# Fitting a minibinder to a Nudix hydrolase domain-containing protein

An arginine stood out on a helix near the C-terminus of the target, a Nudix hydrolase domain-containing protein. In the starting complex it paired with two acidic side chains of a 94-residue minibinder and lay against a binder phenylalanine as well. All structures and binding changes described here came from computational prediction, and none was measured in the lab.

Target sequence: MATRREVSSGGIVFKVTKKGVAVAFIRDSVGKWTFPKGHVERGETIERTARREVREETALKNLRLVRKLGKITITFEDRHVRKGDTVVKDIHYFLFEAPPNARVKRLVPMESGEQIQAARWVGLKETNQLSAYEDMEIIVEKAVLLIARQVRKRHKKNPFS

Starting binder: EEEETEEEEEKVKKFFKKIKKRMKEIRKTKDPKEKEKLIRKLVKSQFKFAQKQPKGSAKSELQKKLMKSLKKFFEKEGSEDGLDLVFLSELLLK

Predicted starting complex, target first:
Amino acid sequence: MATRREVSSGGIVFKVTKKGVAVAFIRDSVGKWTFPKGHVERGETIERTARREVREETALKNLRLVRKLGKITITFEDRHVRKGDTVVKDIHYFLFEAPPNARVKRLVPMESGEQIQAARWVGLKETNQLSAYEDMEIIVEKAVLLIARQVRKRHKKNPFS
Amino acid sequence: EEEETEEEEEKVKKFFKKIKKRMKEIRKTKDPKEKEKLIRKLVKSQFKFAQKQPKGSAKSELQKKLMKSLKKFFEKEGSEDGLDLVFLSELLLK
Repeated sequence: MATRREVSSGGIVFKVTKKGVAVAFIRDSVGKWTFPKGHVERGETIERTARREVREETALKNLRLVRKLGKITITFEDRHVRKGDTVVKDIHYFLFEAPPNARVKRLVPMESGEQIQAARWVGLKETNQLSAYEDMEIIVEKAVLLIARQVRKRHKKNPFS
Repeated sequence: EEEETEEEEEKVKKFFKKIKKRMKEIRKTKDPKEKEKLIRKLVKSQFKFAQKQPKGSAKSELQKKLMKSLKKFFEKEGSEDGLDLVFLSELLLK
């Protein structure tokens, strides 16, 4: 009955196209829509982890860091390293911008019975409703407002029609 | 189509009245922490409202008045999040 701490990092990615703003989502192993994340590896910064996990789960690369969004903390029972221990995990999130022509890789089902996570671009209007996890609500709200700020500041200097 | 336009305008009128009441409450609030809390609630409420509006709502004169009122309010209150919200709302209403 010991407590162990883990650190993970992930990314919310947007792009700005002629059709509007889109946000990248993945479908996780339990079928819920959320964002890429994973464990911080030895020698890795939390930003580098976020970039790696986004690339691994969506194939997105050439990302511009906009801002660190913050972290959430979750607690669960360990099933792998020390069964029965409490795990307290901090998950850091970053906001990245992808090129306007960026595409996400669609995940496919495996014959083993495992579901491969799906990735898709989602319009800004649908982002809060699609995000399945309640503890992500604050992070997603912050992301949406920062995306709006990014677009607003570009509109002032070089307005898109 | 005109029937749906009238229904949508009535929803905007009701929401605008609610927002005006909240703006008045915020202006009277002197505690900075409580004021910030109320501003965050207003931002959240407007965001949810904008998400539900049909595309092309930006053409509505009532929506334009609402956006102008919110922009003036957030400029006066010095709320950068509020200004980002107004821009976001205008984008969503297009």

Each variant added one mutation to the running best, which at first was the starting binder.

## Helix 4 and the target's basic residues

The sequence containing Asp84Lys was predicted to bind the target far more loosely than the start. Asp84, on binder helix 4, had rested against target Arg149 and formed salt bridges with both Arg149 and Arg152. With lysine there, the binder could not be placed reliably. A positive charge facing two arginines probably turned attraction into repulsion.

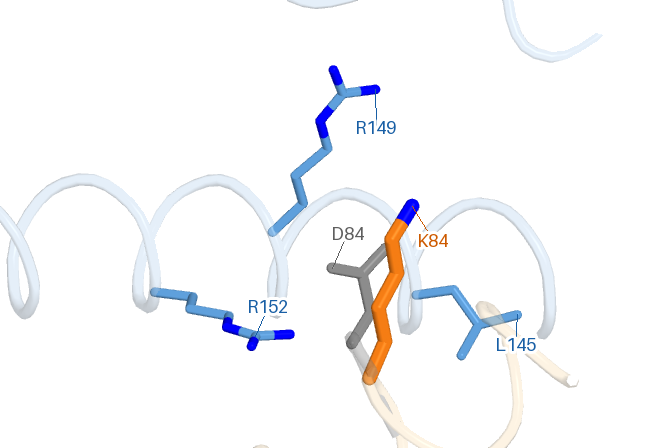
Asp84Lys is shown with the old side chain in gray, the new one in orange, and target Leu145, Arg149 and Arg152 in blue. The close-ups each come from a single predicted structure, whose polar contacts are dashed; the description keeps to bonds found in a majority of the models.

Think of Leu92Lys as a large downgrade to predicted binding. Leu92, farther along helix 4, had leaned on target Lys125 and hydrogen-bonded to it through the binder backbone. The variant yielded no trustworthy complex. Leucine can sit against the hydrocarbon stem of a lysine, whereas a second lysine may bring like charges too close.

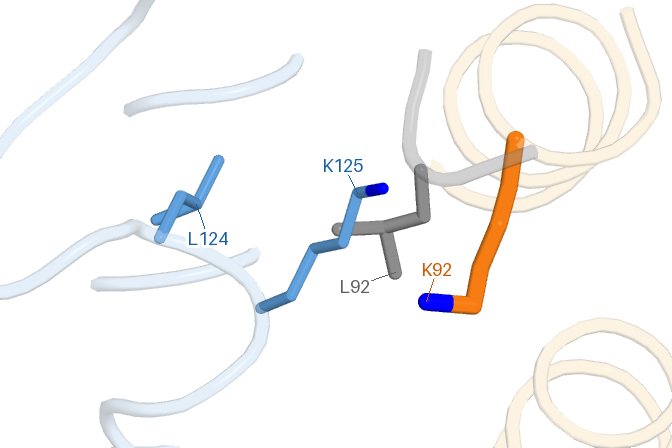
Leu92Lys is shown beside target Leu124 and Lys125.

With Asp84Tyr applied, modelled binding was greatly reduced. The arrangement that had included both salt bridges again gave way to an uncertain one. Because tyrosine is neutral, this suggested that the position needed aspartate's negative charge, its small size, or both.

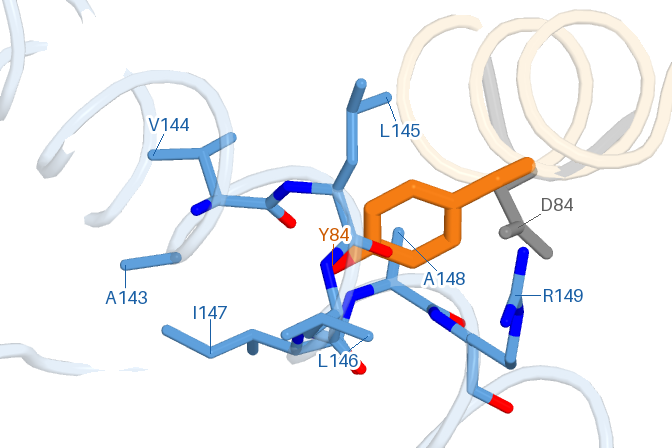
Asp84Tyr is laid onto the earlier design's pose, beside target Ala143 through Arg149.

## Along helix 2

Lys44Asn retained about the same predicted affinity as the running best. Lys44, on binder helix 2, had only grazed target Glu137 and Glu141, while asparagine formed a hydrogen bond to Glu141. Exposed hydrogen bonds compete with water, which may be why this one added little. The starting binder remained the running best.

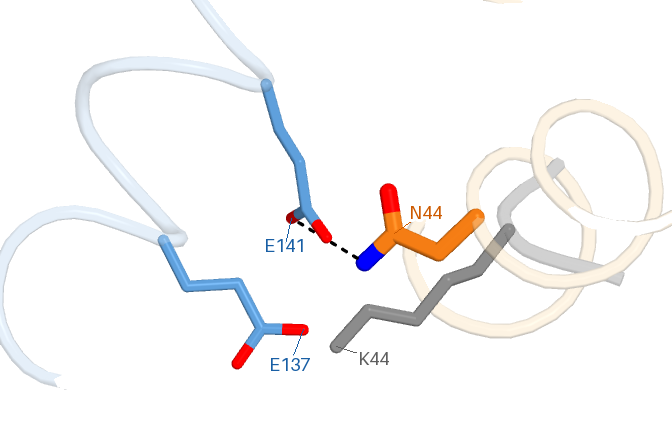
Lys44Asn is shown with target Glu137 and Glu141.

The sequence containing Gln51His was predicted to bind far more tightly. Gln51, on helix 2, had hydrogen-bonded to the backbone of target Lys125. Histidine instead settled against target Asn128 and used its own backbone to bond with Gln129. Binder Phe47 also gained contact with target Leu145, while binder Gln53 lost a backbone hydrogen bond to Lys125. The flat, polar ring may have seated the helix better. This variant became the running best.

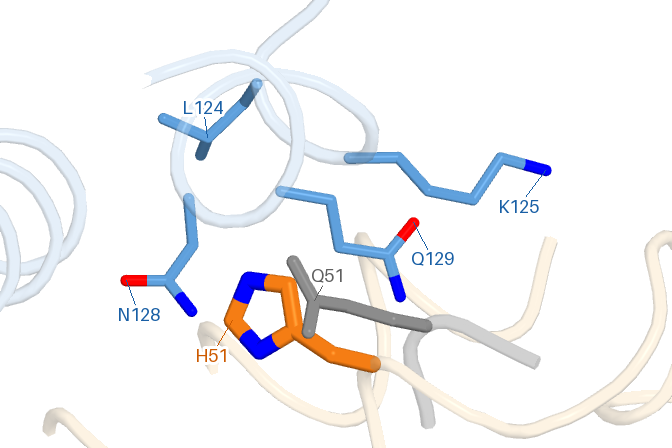
Gln51His is shown with target Leu124, Lys125, Asn128 and Gln129.

## From the target's tail to its helices

Think of Lys71Tyr as a downgrade to computed binding in this design. Lys71, on binder helix 3, had no consistent partner, whereas tyrosine reached Asn158 and Phe160 in the target's C-terminal tail. Binder Met67 also met Phe160, and the backbones of binder Ala50 and Gln53 bonded to target Lys125. However, His51 lost its contacts with target Asn128 and Gln129, which may have outweighed those gains. The variant was set aside.

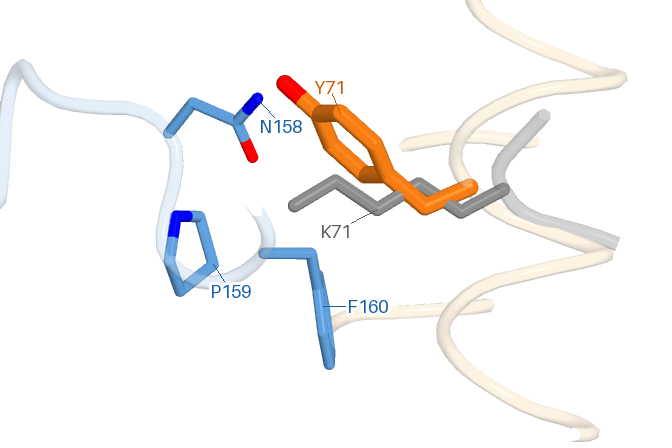
Lys71Tyr is shown with target Asn158, Pro159 and Phe160.

With Leu85Val applied, predicted binding was enhanced. Both side chains at this helix 4 position touched target Leu145. Elsewhere, binder Gln53 regained its backbone bond to target Lys125, and His51 lost its bond to target Gln129. These contacts did not clearly explain the gain, although a shorter hydrophobic side chain may have fitted more comfortably. Val85 joined His51 in the running best.

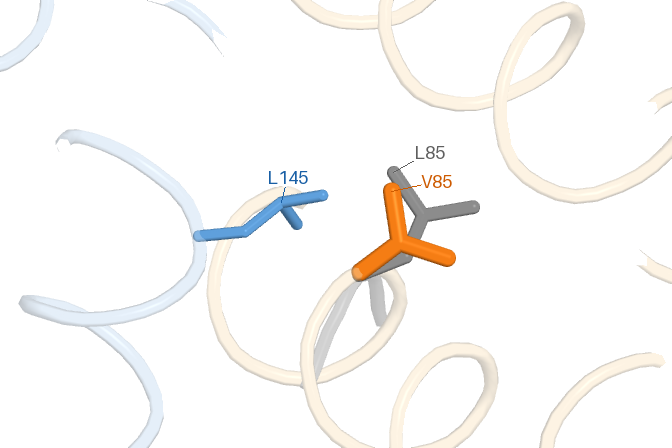
Leu85Val is shown next to target Leu145.

The reversion His51Gln diminished predicted affinity relative to the running best. Histidine had lain against target Asn128. Glutamine kept that contact, hydrogen-bonded to Asn128 and made a backbone bond to target Lys125. The extra bonds left the decline unexplained, but histidine had now been favored in two backgrounds, and it stayed.

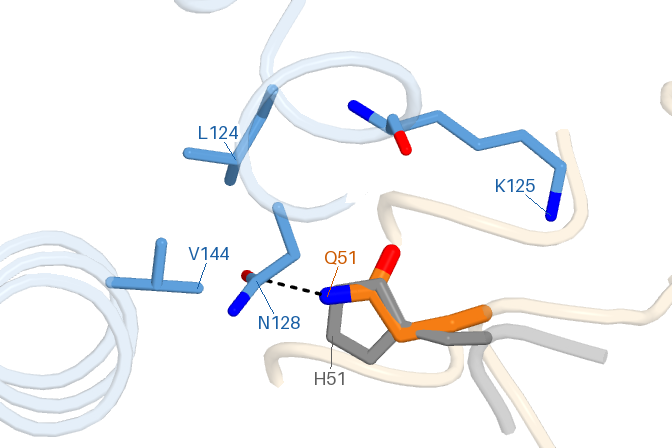
His51Gln is shown with target Leu124, Lys125, Asn128 and Val144.

## Around target Leu145, Arg149 and Arg152

The sequence containing Glu80Leu was computed to bind much more loosely. Glu80, on helix 4, had formed a salt bridge with target Arg152, but leucine merely brushed Arg149 and Arg152. It apparently gave up a charge pair without finding useful packing in return.

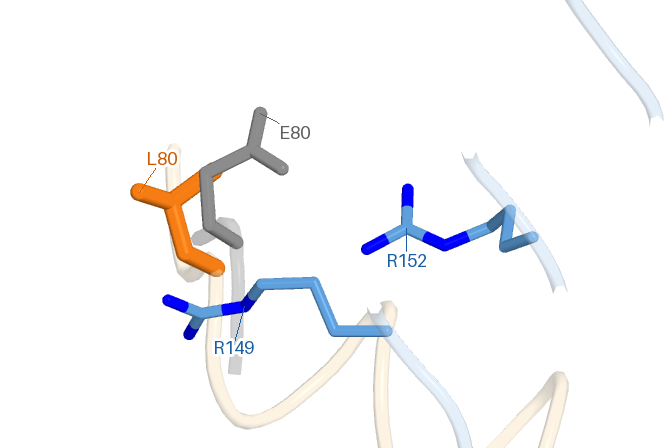
Glu80Leu is shown with target Arg149 and Arg152.

Think of Val85Glu as a severe downgrade to expected binding. Valine had sat against target Leu145, and with glutamate no dependable binding arrangement emerged. Although acids suited nearby positions, this one faced a hydrophobic side chain, where stripping water from a carboxylate was probably costly.

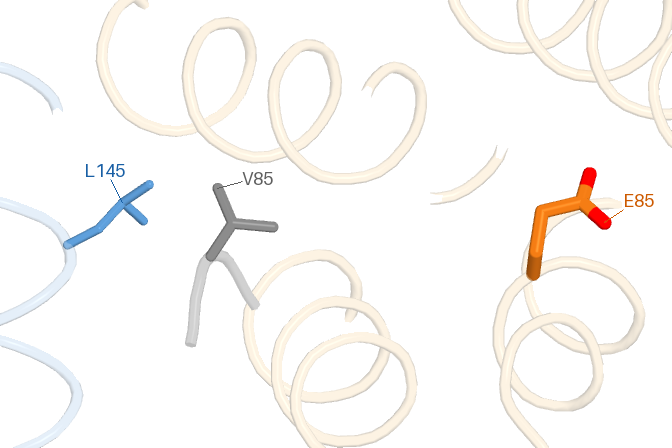
Val85Glu is laid onto the earlier design's pose, next to target Leu145.

With Glu80Lys applied, modelled binding was reduced. The salt bridge to target Arg152 disappeared, and lysine made only glancing contact with Arg149. The decline was smaller than with leucine, which charge repulsion would not explain. Both mutations removed the salt bridge, making that the likely shared cause. Glu80 was kept.

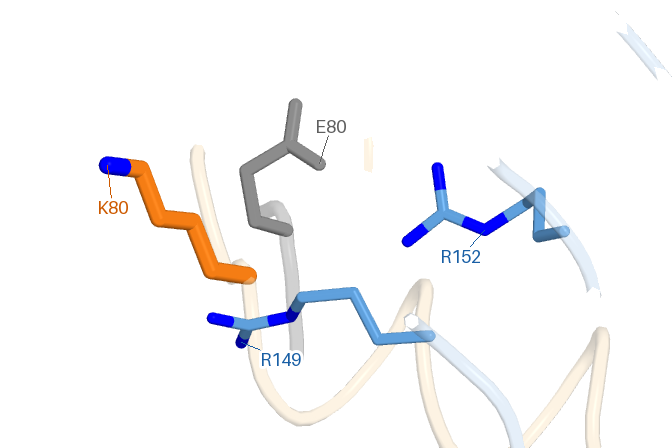
Glu80Lys is shown with target Arg149 and Arg152.

## Helix 3 and the target's tail

Lys71Tyr, now tried with Val85 present, improved predicted affinity over the running best. Where lysine had lacked a steady contact, tyrosine nestled against target Arg152, Asn158, Pro159 and Phe160, surfaces that can suit an aromatic ring. The binder also shifted: its Glu36 and Arg40 reached target Ile138, and Arg40 formed a salt bridge with Glu137. In exchange, binder Phe47 left target Glu141 and Leu145, and His51 left target Asn128.

Only position 85 distinguished this variant from the earlier tyrosine variant, so valine may have allowed the new fit. A mutation's value can depend on its background. Tyr71 was carried forward with His51 and Val85.

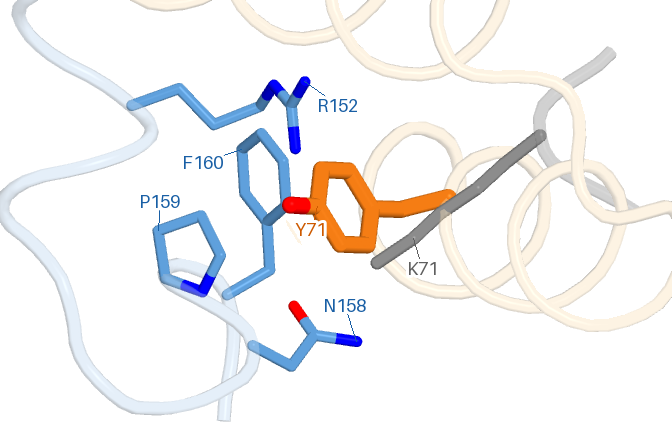
Lys71Tyr is shown with target Arg152, Asn158, Pro159 and Phe160.

## The contact faces of helices 4 and 2

The sequence containing Asp81Arg was predicted to bind far more loosely. Asp81, on helix 4, had paired with target Arg149, whereas arginine lay against Leu145. The contacts recently gained by binder Glu36 and Arg40 vanished, and those surrendered by Phe47 and His51 returned. Reversing the charge plausibly destabilized the shifted arrangement.

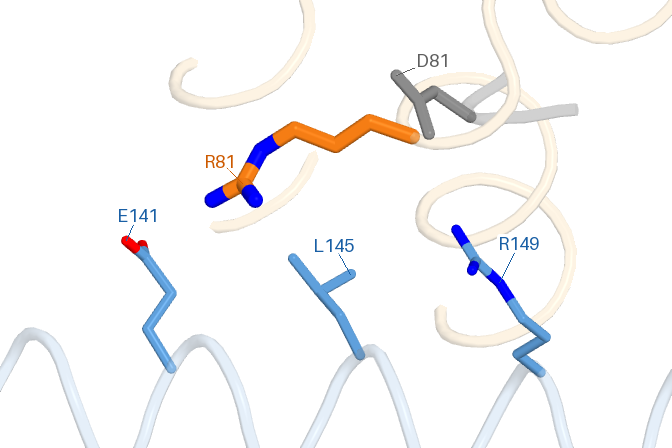
Asp81Arg is shown with target Glu141, Leu145 and Arg149.

Think of Asp84Lys, repeated on this running best, as another large downgrade to predicted binding. Aspartate had still bridged target Arg149 and Arg152, and lysine again left the binder's placement uncertain. The gains elsewhere evidently could not compensate.

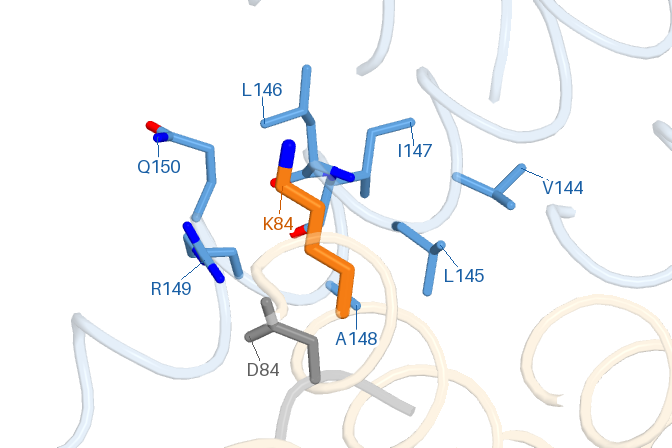
Asp84Lys is laid onto the earlier design's pose, beside target Val144 through Gln150.

With Phe87Glu applied, computed binding was sharply reduced. Phe87, on helix 4, had been cradled by target Ala148, Val151, Arg152, His155, Pro159 and Phe160. The variant produced no convincing complex. Even with an arginine nearby, a carboxylate probably could not replace the ring's broad nonpolar surface.

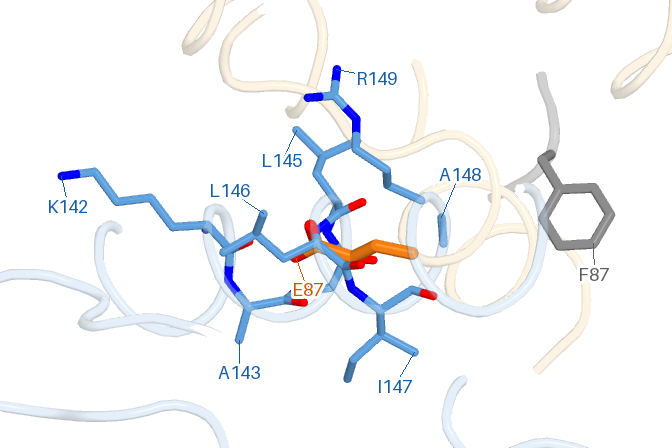
Phe87Glu is laid onto the earlier design's pose, beside target Lys142 through Arg149.

Ala50Asp greatly diminished predicted affinity relative to the running best. Ala50, on helix 2, had touched target Lys125, but aspartate held no lasting contact. Binder Glu36 and Arg40 lost their hold on the target's Glu137 and Ile138 patch, although binder Val85 and Leu88 gained contacts with target Leu145 and Ala148, respectively. A nearby lysine did not guarantee a salt bridge, and this spot may have suited only a small, uncharged side chain.

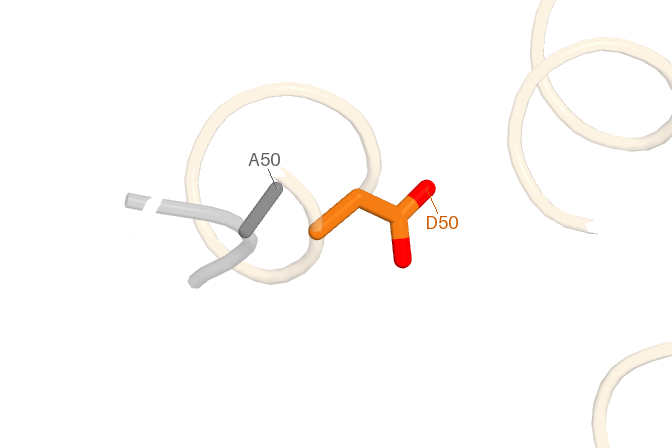
Ala50Asp is shown with the old binder laid onto the new pose and no target residue close enough to draw.

## The interface as a whole

The best design overall carried Gln51His, Leu85Val and Lys71Tyr. Its interface was modelled with confidence, and it was predicted to bind far more tightly than the start.

Final binder: EEEETEEEEEKVKKFFKKIKKRMKEIRKTKDPKEKEKLIRKLVKSQFKFAHKQPKGSAKSELQKKLMKSLYKFFEKEGSEDGLDVVFLSELLLK

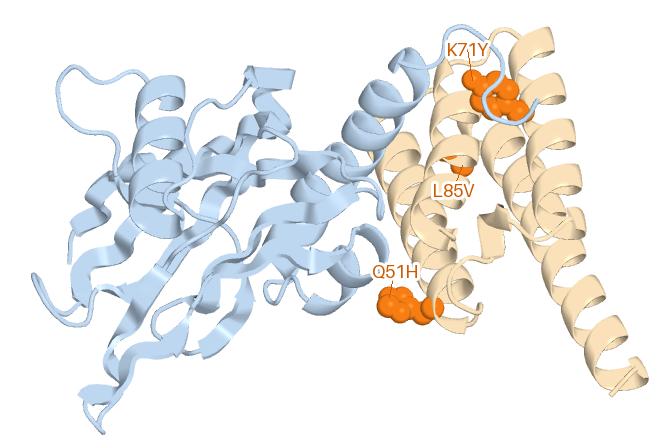
The final complex is shown with the target in pale blue, the binder in pale orange, and the side chains changed by Gln51His, Lys71Tyr and Leu85Val as orange spheres.

The predictions favored acidic side chains at binder positions 80, 81 and 84, facing target Arg149 and Arg152. Beside them, they favored nonpolar packing: an aromatic ring at 87, valine at 85 and leucine at 92. On helix 2, they preferred a small alanine at 50 and histidine over glutamine at 51, near target Lys125. Tyrosine at 71 suited the target's tail, but helped only with Val85 present. The changes to avoid were removing or reversing the three negative charges and putting charged side chains at positions 50, 85, 87 or 92, even where an opposite charge lay nearby.